The target was a Fido domain-containing protein from the Parcubacteria group, possibly a single domain of a longer chain.

Target sequence: METRFVTIEEALALHATVLQLTKGTLGVRDMNILLGCLERPKTILGGQEMFPTLFLKAAALTETIARNHPFTDGNKRGAHLIGRELLVLNGYELEPEIDEIEKFMLWIVTQKPPIEEIAAWLEKNSKKI

Starting minibinder, 88 residues: NEEERKQVLLTLKGMKIFFRQNIADKREALREYKEAVKNGDSPEEVRRLRRKLLFWAKRVKLSGQNIIDVVEDYDELLTDEELIELYN

The site was mostly helical, comprising target residues from E9 to Q20 and a patch around E85 and V88, bordered by loop residues R4, L26 to V28, and I129. The binder met it with helices 1 and 2. All structures and outcomes were computed rather than measured, each effect coming from a comparison of scores for predicted interfaces. Every mutant carried substitutions in the binder and was judged against the parent, the best design up to that point.

## Mutant 1

K52I/W56F changed two helix 2 residues that had rested on target I129 and V88, respectively. The mutant ranked far worse than the parent. It could not be placed reliably on the target, so no contacts were available to explain the drop.

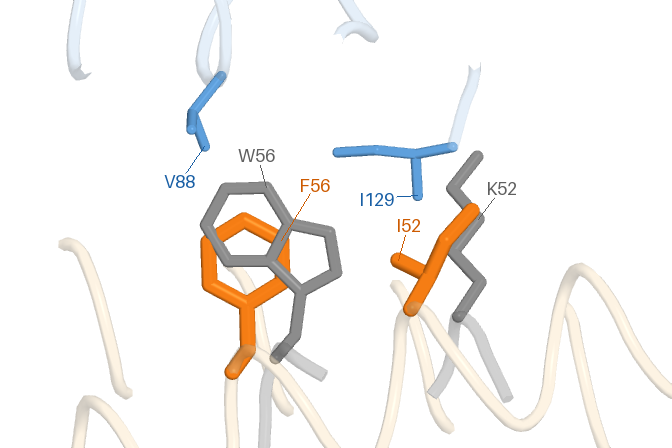
K52I/W56F beside target V88 and I129, with old side chains in gray, new ones in orange and target residues in blue. Throughout, dashed lines are the polar contacts of just the one model drawn; the text follows the consensus of the predictions, so the two can differ.

## Mutant 2

K52I/F55V paired the same isoleucine with a replacement for binder F55, whose ring had lain against target V88, E93 and I129. The modelled interaction became much weaker. I52 still met target I129, but V55 only grazed E93, and binder W56 lost V88. Valine was probably too short to cover this patch.

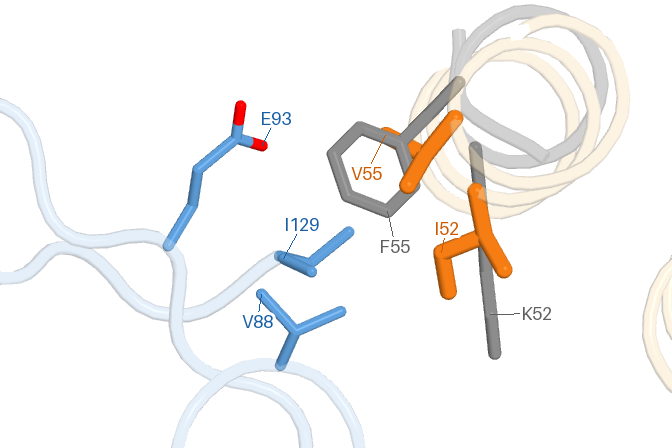
F55V and K52I with target V88, E93 and I129.

## Mutant 3

In helix 1, F18N/Q21I replaced a ring seated on target E10, A13 and L14 and a glutamine touching E10. By the score, this was far inferior. No dependable pose emerged; a small polar asparagine may have been a poor cover for the nonpolar A13 and L14.

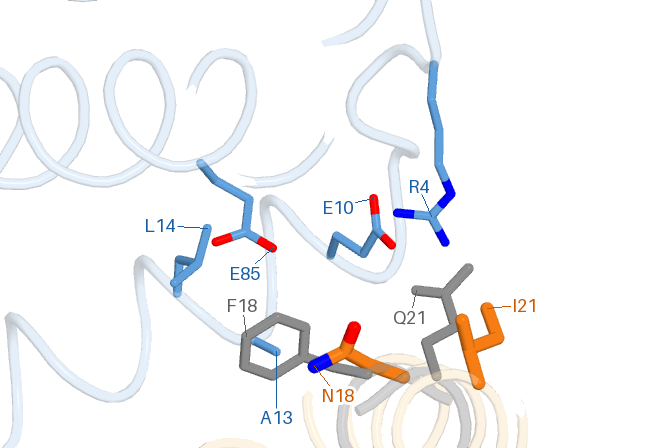
F18N/Q21I among target R4, E10, A13, L14 and E85.

## Mutant 4

G14R/D69N altered two residues with only glancing contacts, the glycine to target E9 and A13 and the aspartate to Q20. It ranked far below the parent. The binder's placement was uncertain, though arginine plausibly needed more room than the glycine had left.

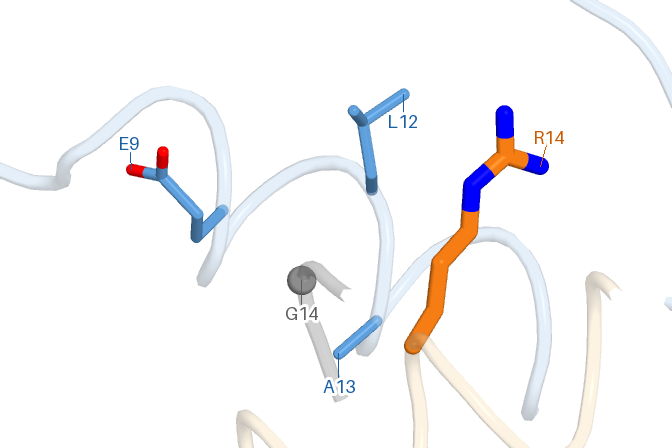
G14R near target E9, L12 and A13.

## Mutant 5

K52L/N66G exchanged the lysine on target I129 and an asparagine hydrogen-bonded to target T17 and Q20. The modelled interaction weakened. L52 hardly reached I129, G66 held no lasting contact, and binder W56 came off target V88. Lost hydrogen bonds, looser packing and glycine's low helix propensity could all have contributed.

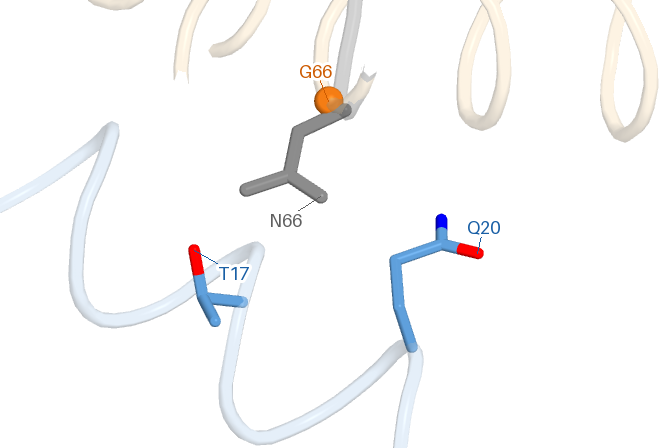
N66G with target T17 and Q20.

## Mutant 6

K52Y/F55A put a ring at the position touching target I129 and removed the one spanning V88, E93 and I129. The result was greatly inferior by the score. The complex was too uncertain to read, but the tyrosine apparently could not stand in for the phenylalanine.

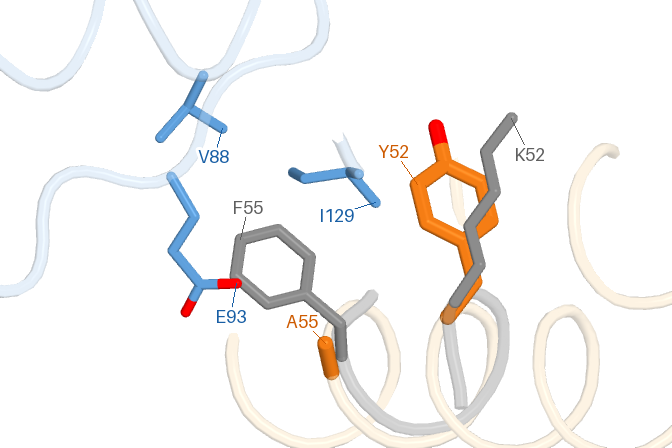
F55A and K52Y beside target V88, E93 and I129.

## Mutant 7

R48K/Y74G acted at opposite ends of helix 2, where the arginine had hydrogen-bonded to the backbone of target I129 and the tyrosine had leaned on L26. The mutant ranked far worse. K48 merely brushed I129 and G74 had no stable partner, suggesting that both ends had lost their hold.

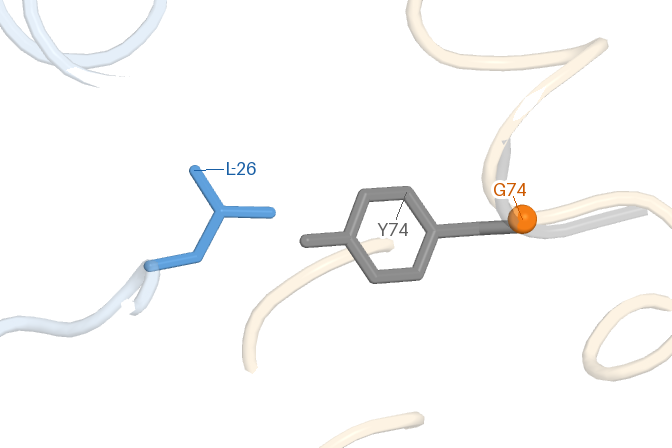
Y74G next to target L26.

## Mutant 8

R48V/F55V placed valines at the arginine bonded to target I129 and the ring covering V88, E93 and I129. The modelled interaction got weaker. V48 and V55 only skimmed target I129 and E93, respectively, probably for lack of reach.

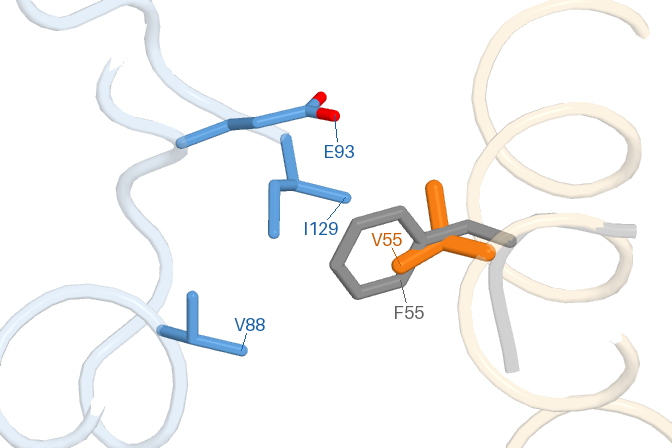
F55V with target V88, E93 and I129.

## Mutant 9

I17D/D25N replaced an isoleucine lying against target E9 and an aspartate salt-bridged to target R4. This mutant was inferior by the score. D17 set a negative charge beside E9, while the neutral N25 kept no contact. Repulsion and the missing salt bridge were both plausible costs.

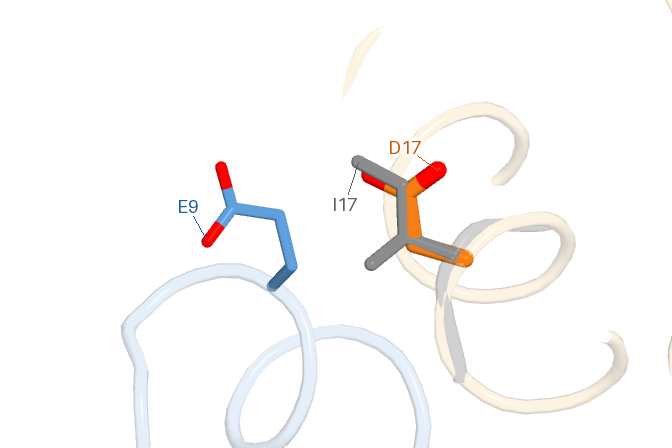
I17D beside target E9.

## Mutant 10

G14S/M15Y enlarged the glycine near target E9 and A13 and the methionine on A13 and A16. The ranking barely moved, and the parent was kept. S14 packed against target L12 and A13, and Y15 added hydrogen bonds to T17 and Q20 while retaining the methionine's partners. However, binder Q7 lost target G27 and V28, and binder L10 lost L12, which may have cancelled the gains.

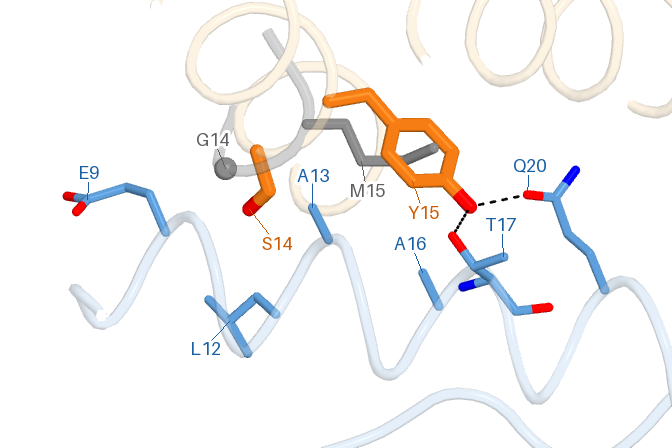
M15Y and G14S among target E9, L12, A13, A16, T17 and Q20.

## Mutant 11

R59Q/Y74F neutralized an arginine salt-bridged to target E85 and took the hydroxyl from the tyrosine on target L26. It ranked much worse. The prediction gave no trustworthy arrangement, leaving the cause unresolved.

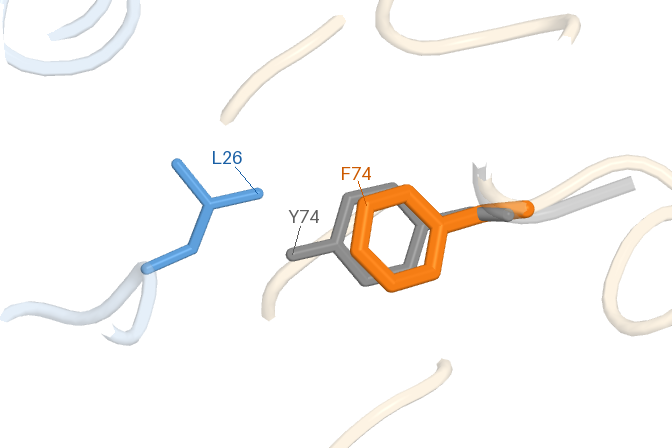
Y74F near target L26, with the mutant laid onto the parent's pose.

## Mutant 12

G14A/F55L added a methyl group to the glycine that grazed target E9 and A13, and swapped the ring on V88, E93 and I129 for leucine. The modelled interaction grew stronger, and this mutant became the parent. A14 nestled against target E9 and L12, L55 retained I129, and binder Q21 eased away from target E10. Alanine may have filled a small gap and steadied the helix, while leucine kept packing that valine had not, but neither was tested alone.

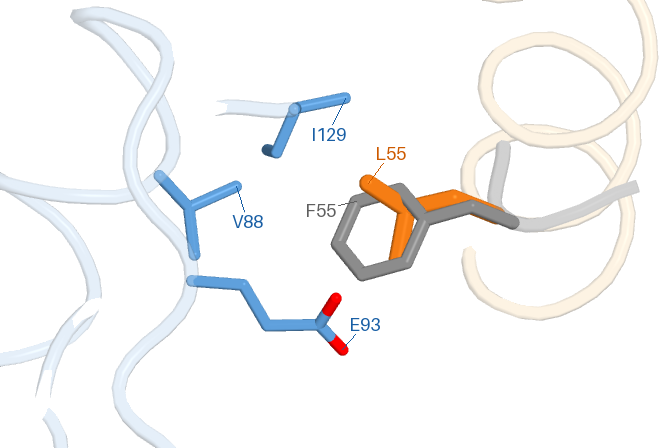
F55L with target V88, E93 and I129.

## Mutant 13

I17A/V70Y shrank the residue on target E9 and enlarged the one on Q20. By the score it was level with the new parent, which stayed. A17 still touched E9, Y70 met target A16 and Q20, and binder E4 reached L26. Binder V8 and T11 left target L26 and N66 lost its bond to T17, so contacts seemed to have been traded evenly.

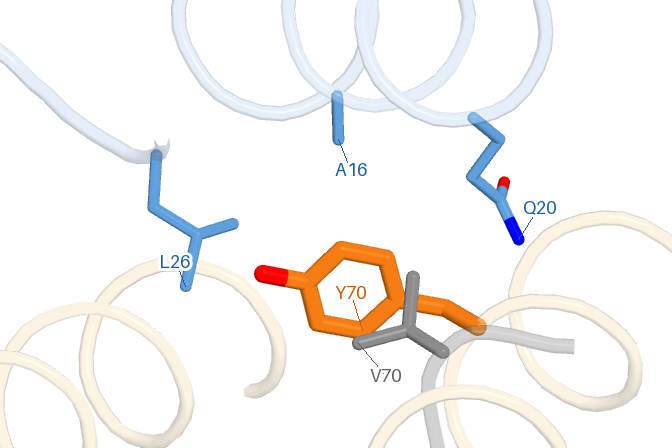
V70Y near target A16, Q20 and L26.

## Mutant 14

F18L/D25N replaced the ring on target E10, A13 and L14 together with the aspartate paired with R4. The modelled interaction was far weaker. L18 held only target A13, and N25 had no regular partner. Both mutants lacking F18 had fallen steeply, which pointed to a need for its broad ring, although each carried a second substitution.

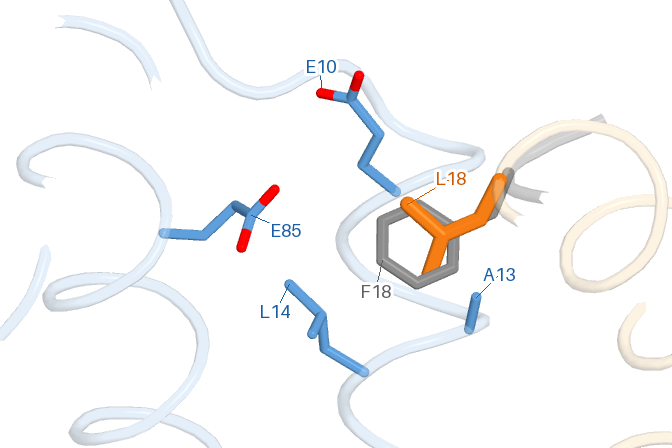
F18L among target E10, A13, L14 and E85.

## Mutant 15

Q21R/D25F changed a glutamine that now only brushed target T7 and E10, and the aspartate salt-bridged to R4. The mutant was superior by the score, and both substitutions were carried forward. R21 formed salt bridges with target E10 and E85, despite lying near the positive R4, and F25 settled on L89. Binder D69 gained packing on target Q20 as D73 lost its hydrogen bond there, and binder R59 came near the like-charged target R84. Bridging two acids and covering a leucine likely outweighed these costs.

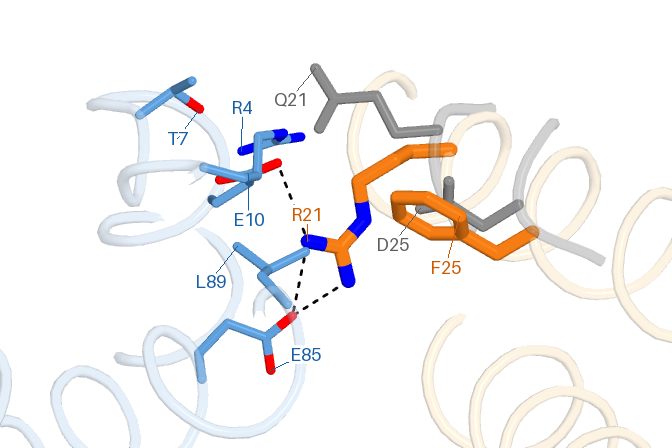
Q21R/D25F with target R4, T7, E10, E85 and L89.

## Mutant 16

V70F/E85K enlarged a valine that by now just grazed target L26, and reversed the charge of the binder's own E85, a helix 3 residue without a steady contact. The modelled interaction was essentially unchanged, and neither was kept. F70 packed on L26, while K85 stayed unengaged. Binder Q7 also reached L26, and at target Q20, binder N66 gained a backbone hydrogen bond while D69 lost its packing. Extra coverage of L26 seemed to add little.

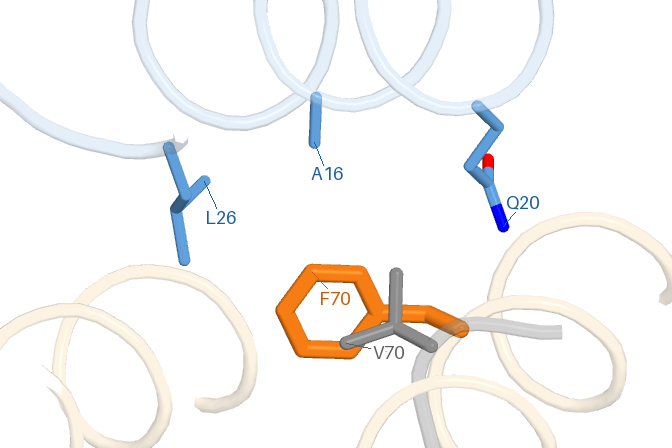
V70F beside target A16, Q20 and L26.

## Mutant 17

A14L/F25V enlarged the alanine against target E9 and L12 and trimmed the residue on L89. It ranked far worse than the parent. V25 lost L89, and binder L14 sat on target L12 and A13. Binder Q7 let go of target G27 and V28, L10 moved from target L12 to L26, and T11 picked up target A16 and Q20. The leucine's bulk may have displaced helix 1, an effect inseparable here from the loss of the ring.

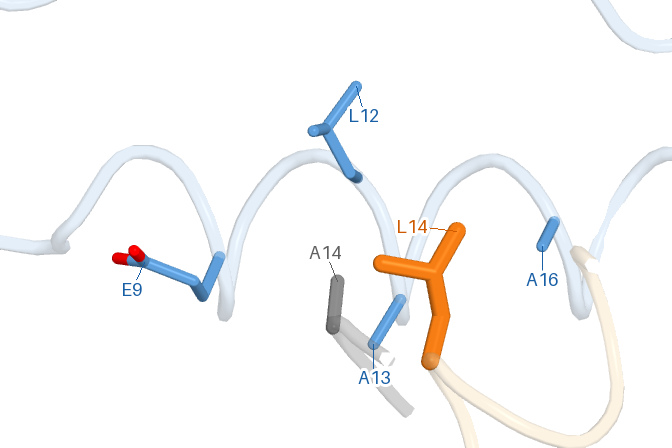
A14L among target E9, L12, A13 and A16.

## Mutant 18

K52R/R59Q altered the lysine on target I129 and the arginine that paired with E85, touched V88 and lay near R84. The mutant ranked about the same and was not adopted. R52 preserved the I129 contact, whereas Q59 made no lasting one. Relief of repulsion from target R84 may have offset the lost bridge, or binder R21 may have sufficed as a partner for target E85. That arginine had been absent when R59Q/Y74F was tried.

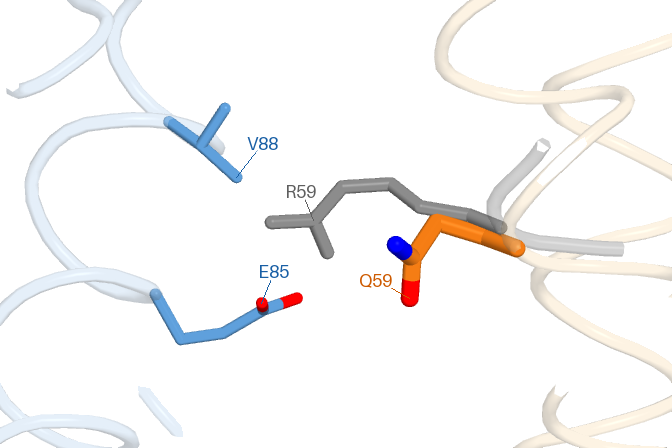
R59Q with target E85 and V88.

## The final design

Mutant 15 was the best overall. It carried G14A/Q21R/D25F/F55L, ranked far better than the starting design, and had a confidently predicted interface.

Final sequence: NEEERKQVLLTLKAMKIFFRRNIAFKREALREYKEAVKNGDSPEEVRRLRRKLLLWAKRVKLSGQNIIDVVEDYDELLTDEELIELYN

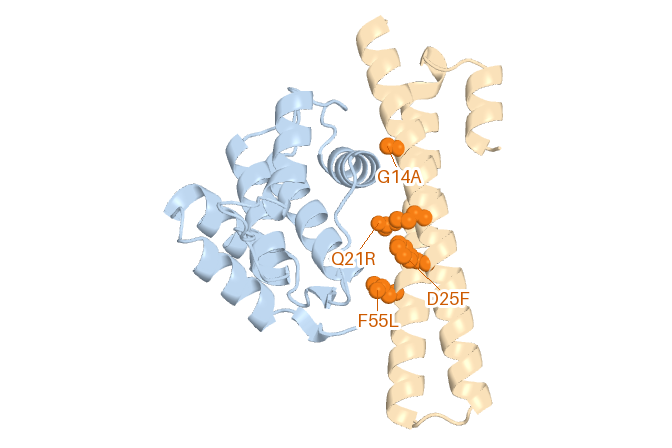
The final complex, with the target in pale blue, the binder in pale orange and side chains that differ from the start as orange spheres.

## What the predictions favored

On binder helix 1, the predictions favored a small residue at 14 against target E9 and L12, phenylalanine at 18 over E10, A13 and L14, arginine at 21 between E10 and E85, and a hydrophobic ring at 25 on L89. Binder Q7, V8 and T11 held the target loop from L26 to V28, while L10 and M15 covered target L12, A13 and A16.

On helix 2, they favored arginine at 48 and a long basic residue at 52 for target I129, tryptophan at 56 for V88, hydrogen-bonding residues at 66 and 69 for T17 and Q20, and tyrosine at 74 for L26. Leucine or phenylalanine suited position 55, and position 70 accepted aromatic rings without a net gain.

Mutants ranked worse when they included a bulky residue at binder position 14, an acid at 17 facing target E9, a smaller side chain at 18, valine or alanine at 55, or glycine at 66 or 74. Because the substitutions came in pairs, each of these preferences remained an inference. Added contacts also brought no predicted benefit when helix 1 gave up part of its hold on the target loop in exchange.